Interviewer: What is the target?

Designer: It is a DsrE family protein from Alphaproteobacteria, possibly one domain of a longer chain.

Interviewer: Here is the target sequence: MHESPSQPLLTIVTSKDPQTQLMALILTNAAMQKGAKPRILLCSAAGDLALKAPPASATAPLAPKGMSPQKLLQNLMANGVAVEVCAIYLPNRSLDKAALLDGIGVAMPDAVAEYILLENQKFLNF

And the starting binder, a nanobody numbered sequentially along its chain: QVQLQESGGGLVQAGGSLRLSCAASGSVSSGDLMGWYRQAPGKQREFVAISLLGLGLYAGSVKGRFTISRDNAKNTVYLQMNSLEPEDTAVYYCNVLSSDDEYWGQGTQVTVSA

Predicted structure:
């Protein structure tokens, strides 16, 4: 069912740095609490947050709250936030989709272009 | 559902060429990724090439020797493999990747003899 337009937000994360990754997700969560409809796009090194077998940095807790980047990502997914990896992530890692956490999709560039072009689309880029 | 049928594999001498084809049946969007992976005996399946909105992306080991092309009207992707080496011996799998689904062909054997 179509609902009234909400504030679409595209959070693009590219950084390998876990503090940067975590802050991107914290701000996305805060925006959602303020009524945004966020989507998360993980590209390059940040795509590793989507792996079933992620690097240690994805799961290591960060001060002050002891949250890890992947844990917060999964919490956002559980709250209905769409999470996708960039289309070239899997090929460049010689991985197939089974390597990704359940529920994480692959962002097809033409589909991403459609929501990039929404009149009121907002962006966070990390 | 999408079903993939590869063809064009076979035995070839080193330095030779082969052209693989993969025809997709079912619902494949022109924006979906179509491409090729390969698996040599005792090795993990590895990326070879994808066609992404008219761009070819290649594994480093095949760049310059292999060319991917795609005919969206026929839902078919091709892999032209030139200057084949024995290290290219593998089962080649066609792959279609959409936002929510991934499809694989049955594979076609390519064998490059010295």
């Amino acid at each position: 069912m179509h609902e009234s337009p909400s504030q679409p937000l595209l959070t693009i994360v590219t950084s390998k740095d876990p503090q940067t990754q975590l802050m991107a997700l914290i701000l996305t969560n805060a925006a959602m609490q303020k009524g945004a409809k966020p989507r998360i796009l993980l590209c390059s090194a940040a795509g590793d947050l989507a792996l079933k077998a992620p690097p240690a940095s994805a799961t290591a807790p960060l001060a002050p709250k002891g949250m890890s980047p992947q844990k917060l990502l999964q919490n956002l997914m559980a709250n209905g936030v769409a999470v996708e990896v960039c289309a070239i992530y899997l090929p460049n890692r010689s991985l197939d989709k089974a390597a990704l956490l359940d529920g994480i999709g692959v962002a097809m560039p033409d589909a991403v272009a459609e929501y990039i072009l929404l009149e009121n689309q907002k962006f966070l880029n990390f | 559902q999408v079903q993939l049928q590869e063809s064009g594999g076979g035995l070839v001498q080193a330095g030779g060429s082969l052209r693989l084809s993969c025809a997709a049946s079912g619902s494949v969007s022109s924006g979906d990724l179509m491409g090729w992976y390969r698996q040599a005996p005792g090795k993990q399946r590895e990326f070879v090439a994808i066609s992404l909105l008219g761009l070819g992306l290649y594994a480093g080991s095949v760049k310059g020797r292999f060319t991917i092309s795609r005919d969206n009207a026929k839902n078919t992707v091709y892999l032209q493999m030139n200057s084949l080496e024995p290290e290219d011996t593998a089962v080649y799998y066609c792959n279609v990747l959409s936002s929510d689904d991934e499809y694989w062909g049955q594979g076609t054997q390519v064998t490059v003899s010295a």

Where is the site?

Designer: On the target, it includes nonpolar residues such as A87, I88, P91, V106, M108 and P109, along with the charged R39, E84, D96 and K97. The nanobody meets it with its CDR loops and part of its framework. All structures and outcomes here come from a model, so they are plausible predictions that remain unverified by measurement.

Interviewer: The starting design is the current lead. What does L97->M/E102->Y do in CDR3?

Designer: It is predicted to destabilize the complex severely. Originally, the binder's L97 rests against target V106, while E102 lies along target D96 and K97 and hydrogen-bonds to the K97 backbone. The variant cannot be placed reliably, so its contacts are unknown and neither substitution can be singled out.

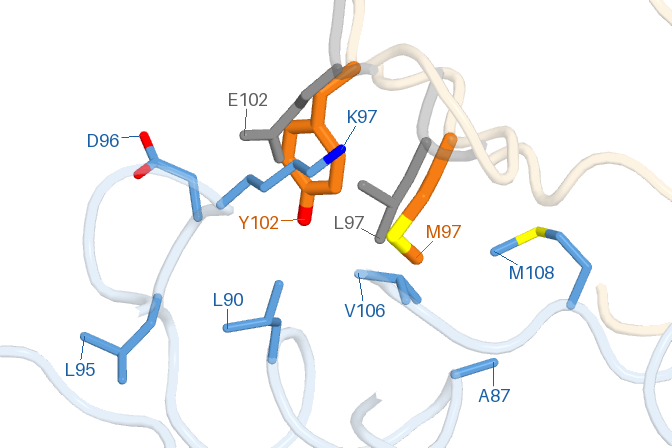
L97->M/E102->Y near target D96, K97 and V106, with old side chains gray, new ones orange and target residues blue. Each close-up shows one of several predicted models, with close polar atoms joined by dashes; the text counts only contacts that most of the models share.

Interviewer: What about S99->R, also in CDR3?

Designer: This variant scores far above the start and becomes the current lead. Serine offers only a backbone-to-backbone hydrogen bond with target V106. Arginine keeps it, reaches target E84 and G105, and forms a salt bridge with E84. That charge pairing probably outweighs the nearness of the target's positive R39.

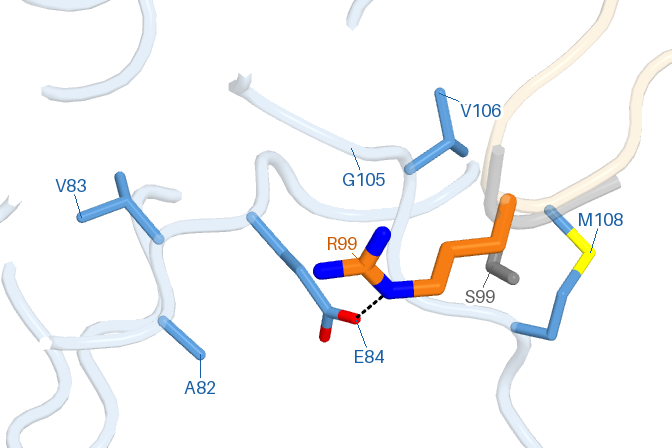
S99->R with target E84, G105 and V106.

Interviewer: How does G56->P/R99->S fare?

Designer: It is much less likely to bind, by the model. Serine gives up the salt bridge to target E84, a likely cause. Position 56, in CDR2, makes no lasting target contact as glycine or proline, so any effect of stiffening the backbone there is unresolved.

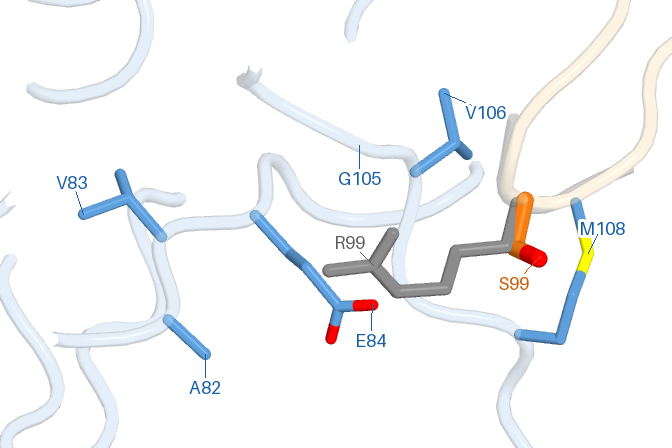
R99->S with target E84, G105 and V106.

Interviewer: And L97->I/E102->Q?

Designer: The pair is predicted to boost binding, and it joins R99 in the current lead. Isoleucine stays against target V106 but drops leucine's contact with target K97. Glutamine keeps the hydrogen bond to the K97 backbone, and replaces glutamate's like-charge encounter with target D96 by a hydrogen bond, plausibly relieving repulsion. In the framework, Y37 gains a hydrogen bond to the backbone of target L95, while R45 loses its salt bridge to D96. This variant alone cannot divide the credit.

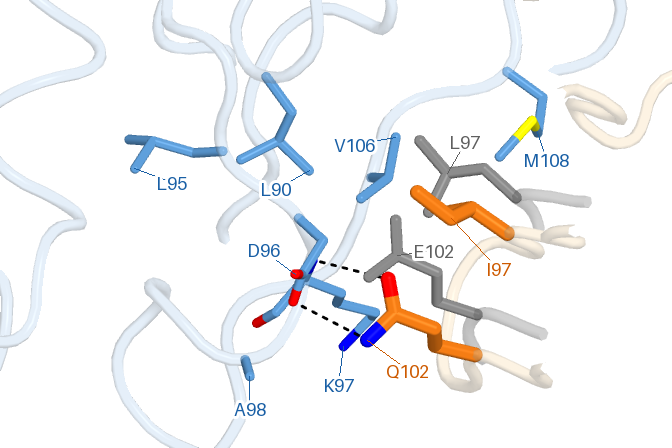
L97->I/E102->Q with target D96, K97 and V106.

Interviewer: What happens with L33->M in CDR1 and L52->Y in CDR2?

Designer: Together they score below the current lead. Methionine touches target A87 and M108 as leucine does, and tyrosine takes over the contact with target P109. The partners are unchanged, so the contacts leave the decline unexplained.

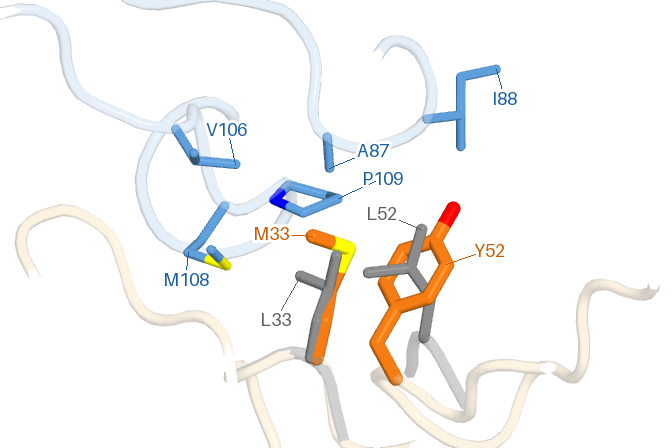
L33->M/L52->Y with target A87, M108 and P109.

Interviewer: What does I50->T do in CDR2?

Designer: It is predicted to stabilize the complex and is carried into the current lead. Both side chains sit against target P91, but threonine is smaller and more polar. Meanwhile, the binder's L33 eases away from target A87 and M108, and D100 loses a backbone hydrogen bond to target K97. A smaller residue may let the surfaces settle better, though no new contact accounts for the gain.

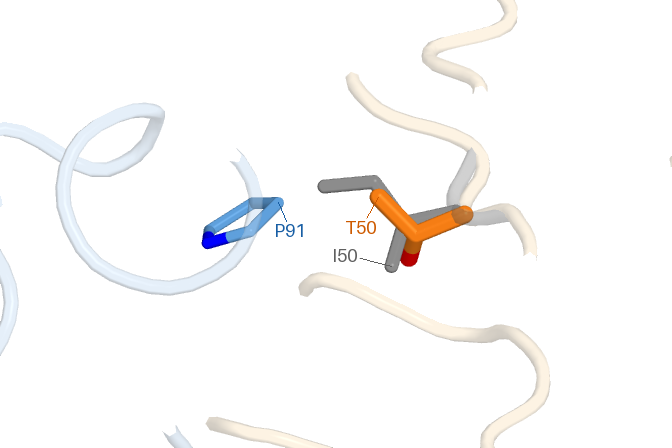
I50->T beside target P91.

Interviewer: And S98->L in CDR3?

Designer: Predicted binding is essentially unchanged, so serine stays. Either residue only grazes target K97, V106 and M108, suggesting that the added nonpolar surface finds little to bury against. The binder's L33 gains contact with M108, while L52 loses contact with target A87.

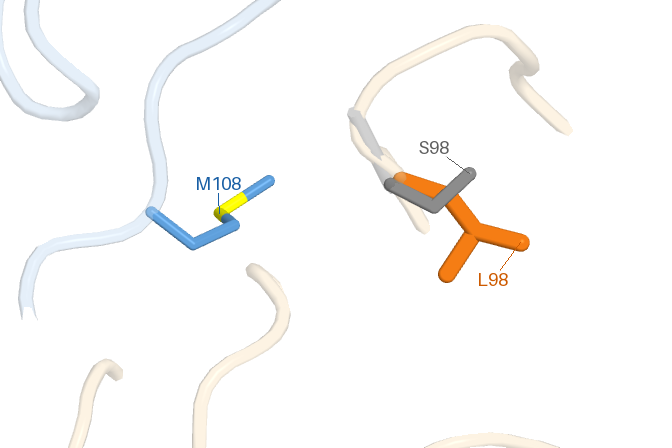
S98->L near target M108.

Interviewer: What is the outcome of R99->S/Q102->E?

Designer: Binding is predicted to diminish. Both backbone-directed hydrogen bonds survive, but serine cannot pair with target E84, and glutamate puts a negative charge where glutamine hydrogen-bonds to target D96. Either change could be costly, since both leave the binder less suited to the target's acidic side chains.

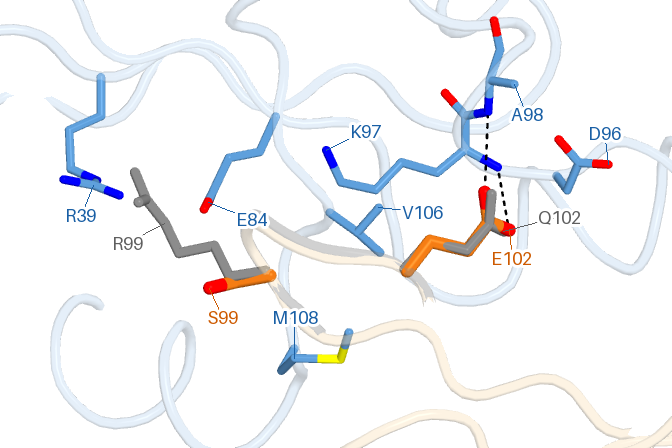
R99->S/Q102->E with target R39, E84, D96 and K97.

Interviewer: How about D100->Q/Q102->F, both in CDR3?

Designer: That variant falls far below the current lead. Position 100 goes from brushing target K97 to making a backbone hydrogen bond with it. Phenylalanine lies against target L90, D96 and K97, but its ring cannot supply the two hydrogen bonds of Q102. The binder's Y37 also loses its packing against target L95 and D96. The missing polar contacts are a plausible cause, although the substitutions are not separated.

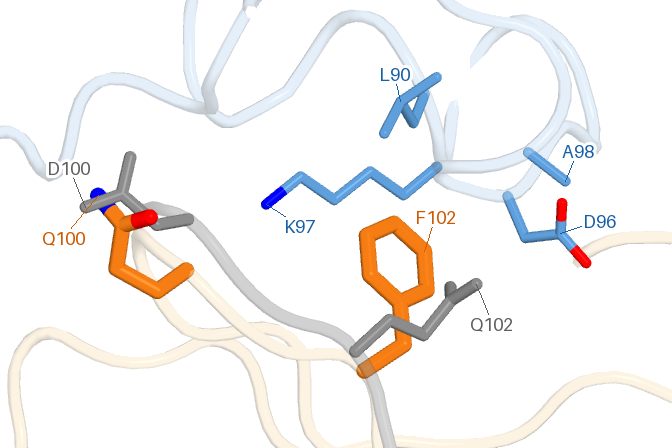
D100->Q/Q102->F with target L90, D96 and K97.

Interviewer: What does L33->I do?

Designer: The model makes it less likely to bind. In the current lead, L33 only skims target A87, V106 and M108. Isoleucine sits more firmly against A87 and M108, and the binder's D100 regains its backbone hydrogen bond to target K97. These gains do not explain the result, and they show that more contact need not mean a better design.

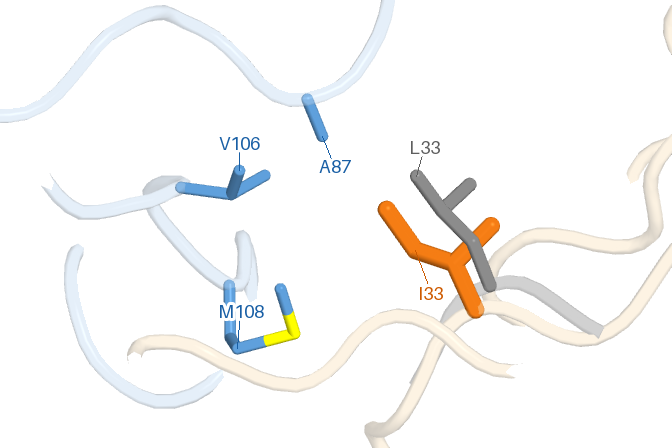
L33->I with target A87, V106 and M108.

Interviewer: And S98->P?

Designer: Proline is predicted to destabilize the complex. Like serine, it has only glancing contact with target K97, V106 and M108. Since leucine is tolerated here, the problem may be proline's restricted backbone, right beside the binder's position 99 and its hydrogen bond to V106.

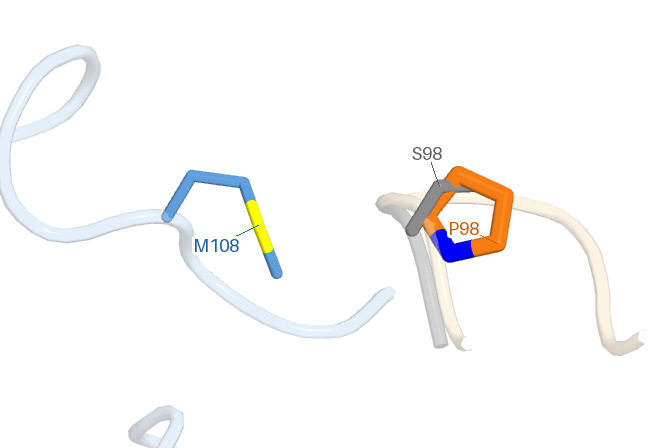
S98->P near target M108.

Interviewer: What about S98->T/R99->F?

Designer: It scores below the current lead. Threonine remains on the fringe of the interface, as serine does. Phenylalanine covers target E84 and G105 and keeps the backbone bond to target V106, but forms no salt bridge. This suggests that bulk cannot replace charge at 99, though threonine may share the cost.

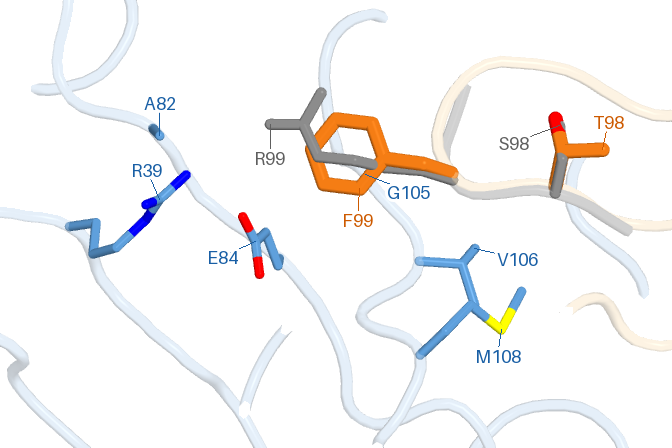
S98->T/R99->F with target E84, G105 and V106.

Interviewer: What happens with I97->L alone?

Designer: This substitution is predicted to diminish binding. Leucine keeps target V106 and adds target K97, but the binder's T50 loses contact with target P91, and L52 with target A87. Isoleucine branches closer to the backbone, which may seat the binder better. The result supports a real contribution from I97 in the earlier pair.

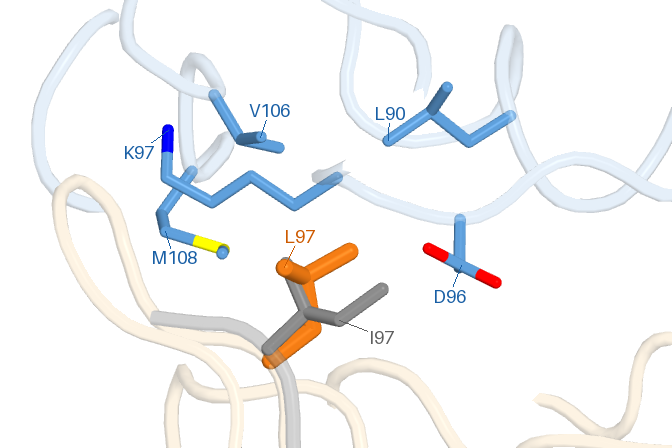
I97->L with target K97 and V106.

Interviewer: And T50->F/D101->E?

Designer: By the model, this variant is less likely to bind. Phenylalanine still meets target P91, while position 101, in CDR3, hardly reaches target K97 with either acid. The binder's L52 and L57 lose their contacts with target A87 and I88, respectively. The large ring may push CDR2 out of place, but its effect is not isolated.

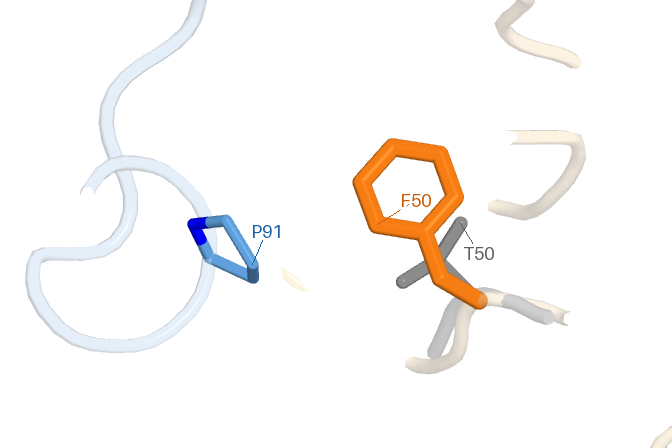
T50->F beside target P91.

Interviewer: How does L33->V/S98->G fare?

Designer: The complex is predicted to be strongly destabilized. The shorter valine retains only a faint contact with target M108, giving up leucine's light touch on A87 and V106. Glycine stays as peripheral as serine, and the binder's L53 loses contact with target D110. Thinner packing or a more flexible CDR3 could be responsible, but such small contact changes hardly explain so large a drop.

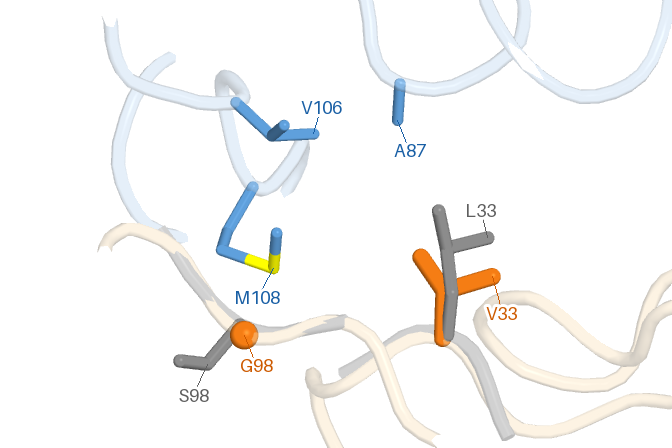
L33->V/S98->G with target A87, V106 and M108.

Interviewer: What does I97->L/R99->S do?

Designer: It lands far below the current lead. Leucine again touches target K97 as well as V106, and serine keeps only the backbone bond to V106. The drop exceeds that of I97->L alone, consistent with an added cost from losing the salt bridge to target E84.

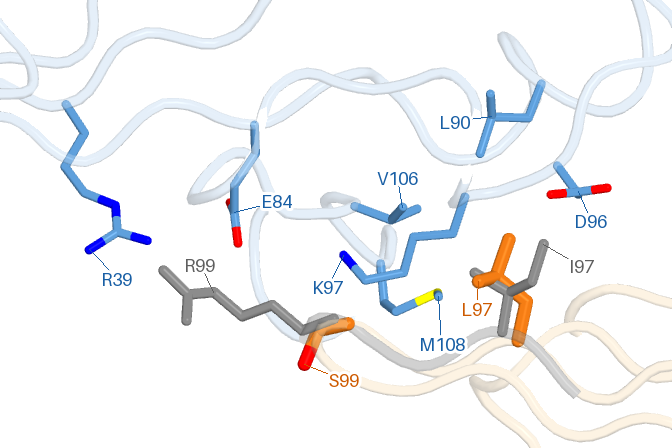
I97->L/R99->S with target E84, K97 and V106.

Interviewer: And D32->L/T50->I?

Designer: The prediction is for diminished binding. Position 32, in CDR1, scarcely meets target M108 with either side chain. Isoleucine keeps the contact with target P91, and the L33 and D100 contacts that disappeared with I50->T return. This fits the earlier preference for threonine, although leucine at 32 may contribute.

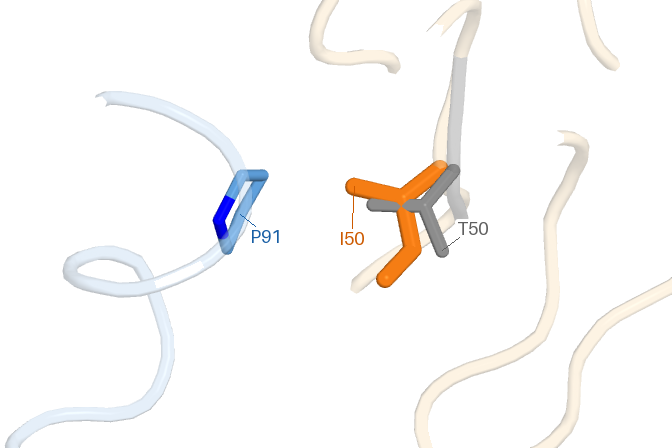
T50->I beside target P91.

Interviewer: What about I97->L/Q102->E?

Designer: This variant is far less likely to bind, by the model. Leucine spreads from target V106 onto L90 and K97. Glutamate keeps the bond to the K97 backbone but trades the hydrogen bond to target D96 for a like-charge approach. The binder's Y37 loses packing against target L95 and D96, and T50 against target P91. The loss is greater than with I97->L alone, suggesting that glutamine matters in its own right.

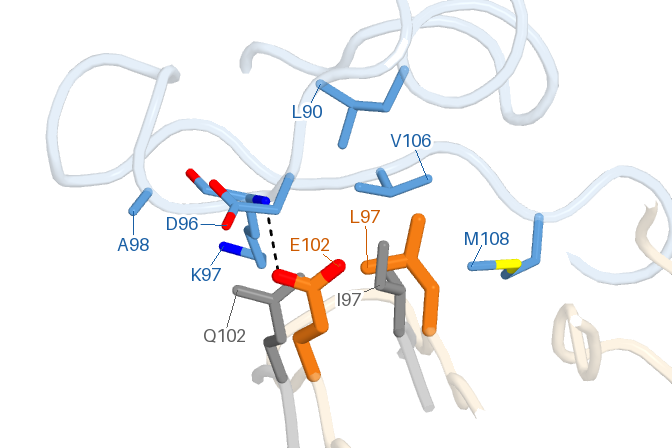
I97->L/Q102->E with target L90, D96, K97 and V106.

Interviewer: Which design comes out best overall?

Designer: It is the one carrying I50->T/L97->I/S99->R/E102->Q, which scores far above the start and has a confidently predicted interface.

Its sequence is: QVQLQESGGGLVQAGGSLRLSCAASGSVSSGDLMGWYRQAPGKQREFVATSLLGLGLYAGSVKGRFTISRDNAKNTVYLQMNSLEPEDTAVYYCNVISRDDQYWGQGTQVTVSA

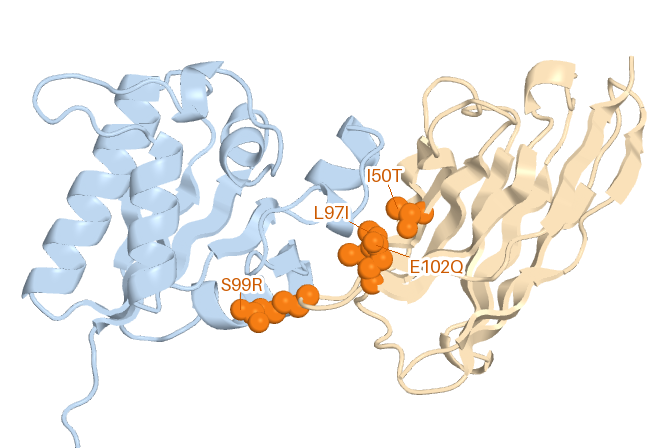
The whole final complex, with the target pale blue, the binder pale orange and side chains that differ from the start as orange spheres.

Interviewer: So what does this target want from a binder?

Designer: The predictions favor a CDR3 matched to the target's two acidic residues. Arginine at binder position 99 pairs with target E84 while its backbone bonds to V106. Neutral glutamine at 102 hydrogen-bonds to target D96 and the K97 backbone. Beside them, isoleucine at 97 suits V106 better than leucine does.

In CDR2, the model prefers the small threonine at 50 against target P91, with leucines at 52, 53 and 57 covering target A87, I88, P109 and D110. Framework Y37, F47 and W104 meet target P91 and S94 through D96, though these aromatic positions are never varied.

The predictions argue against proline at 98 and against replacing L33, despite their light contacts. Variants that lose the positive charge at 99, put an acid or aromatic ring at 102, or enlarge position 50 also fare worse, though often with a second substitution present. Matching charge and hydrogen bonding appears to serve this site better than simply adding contact.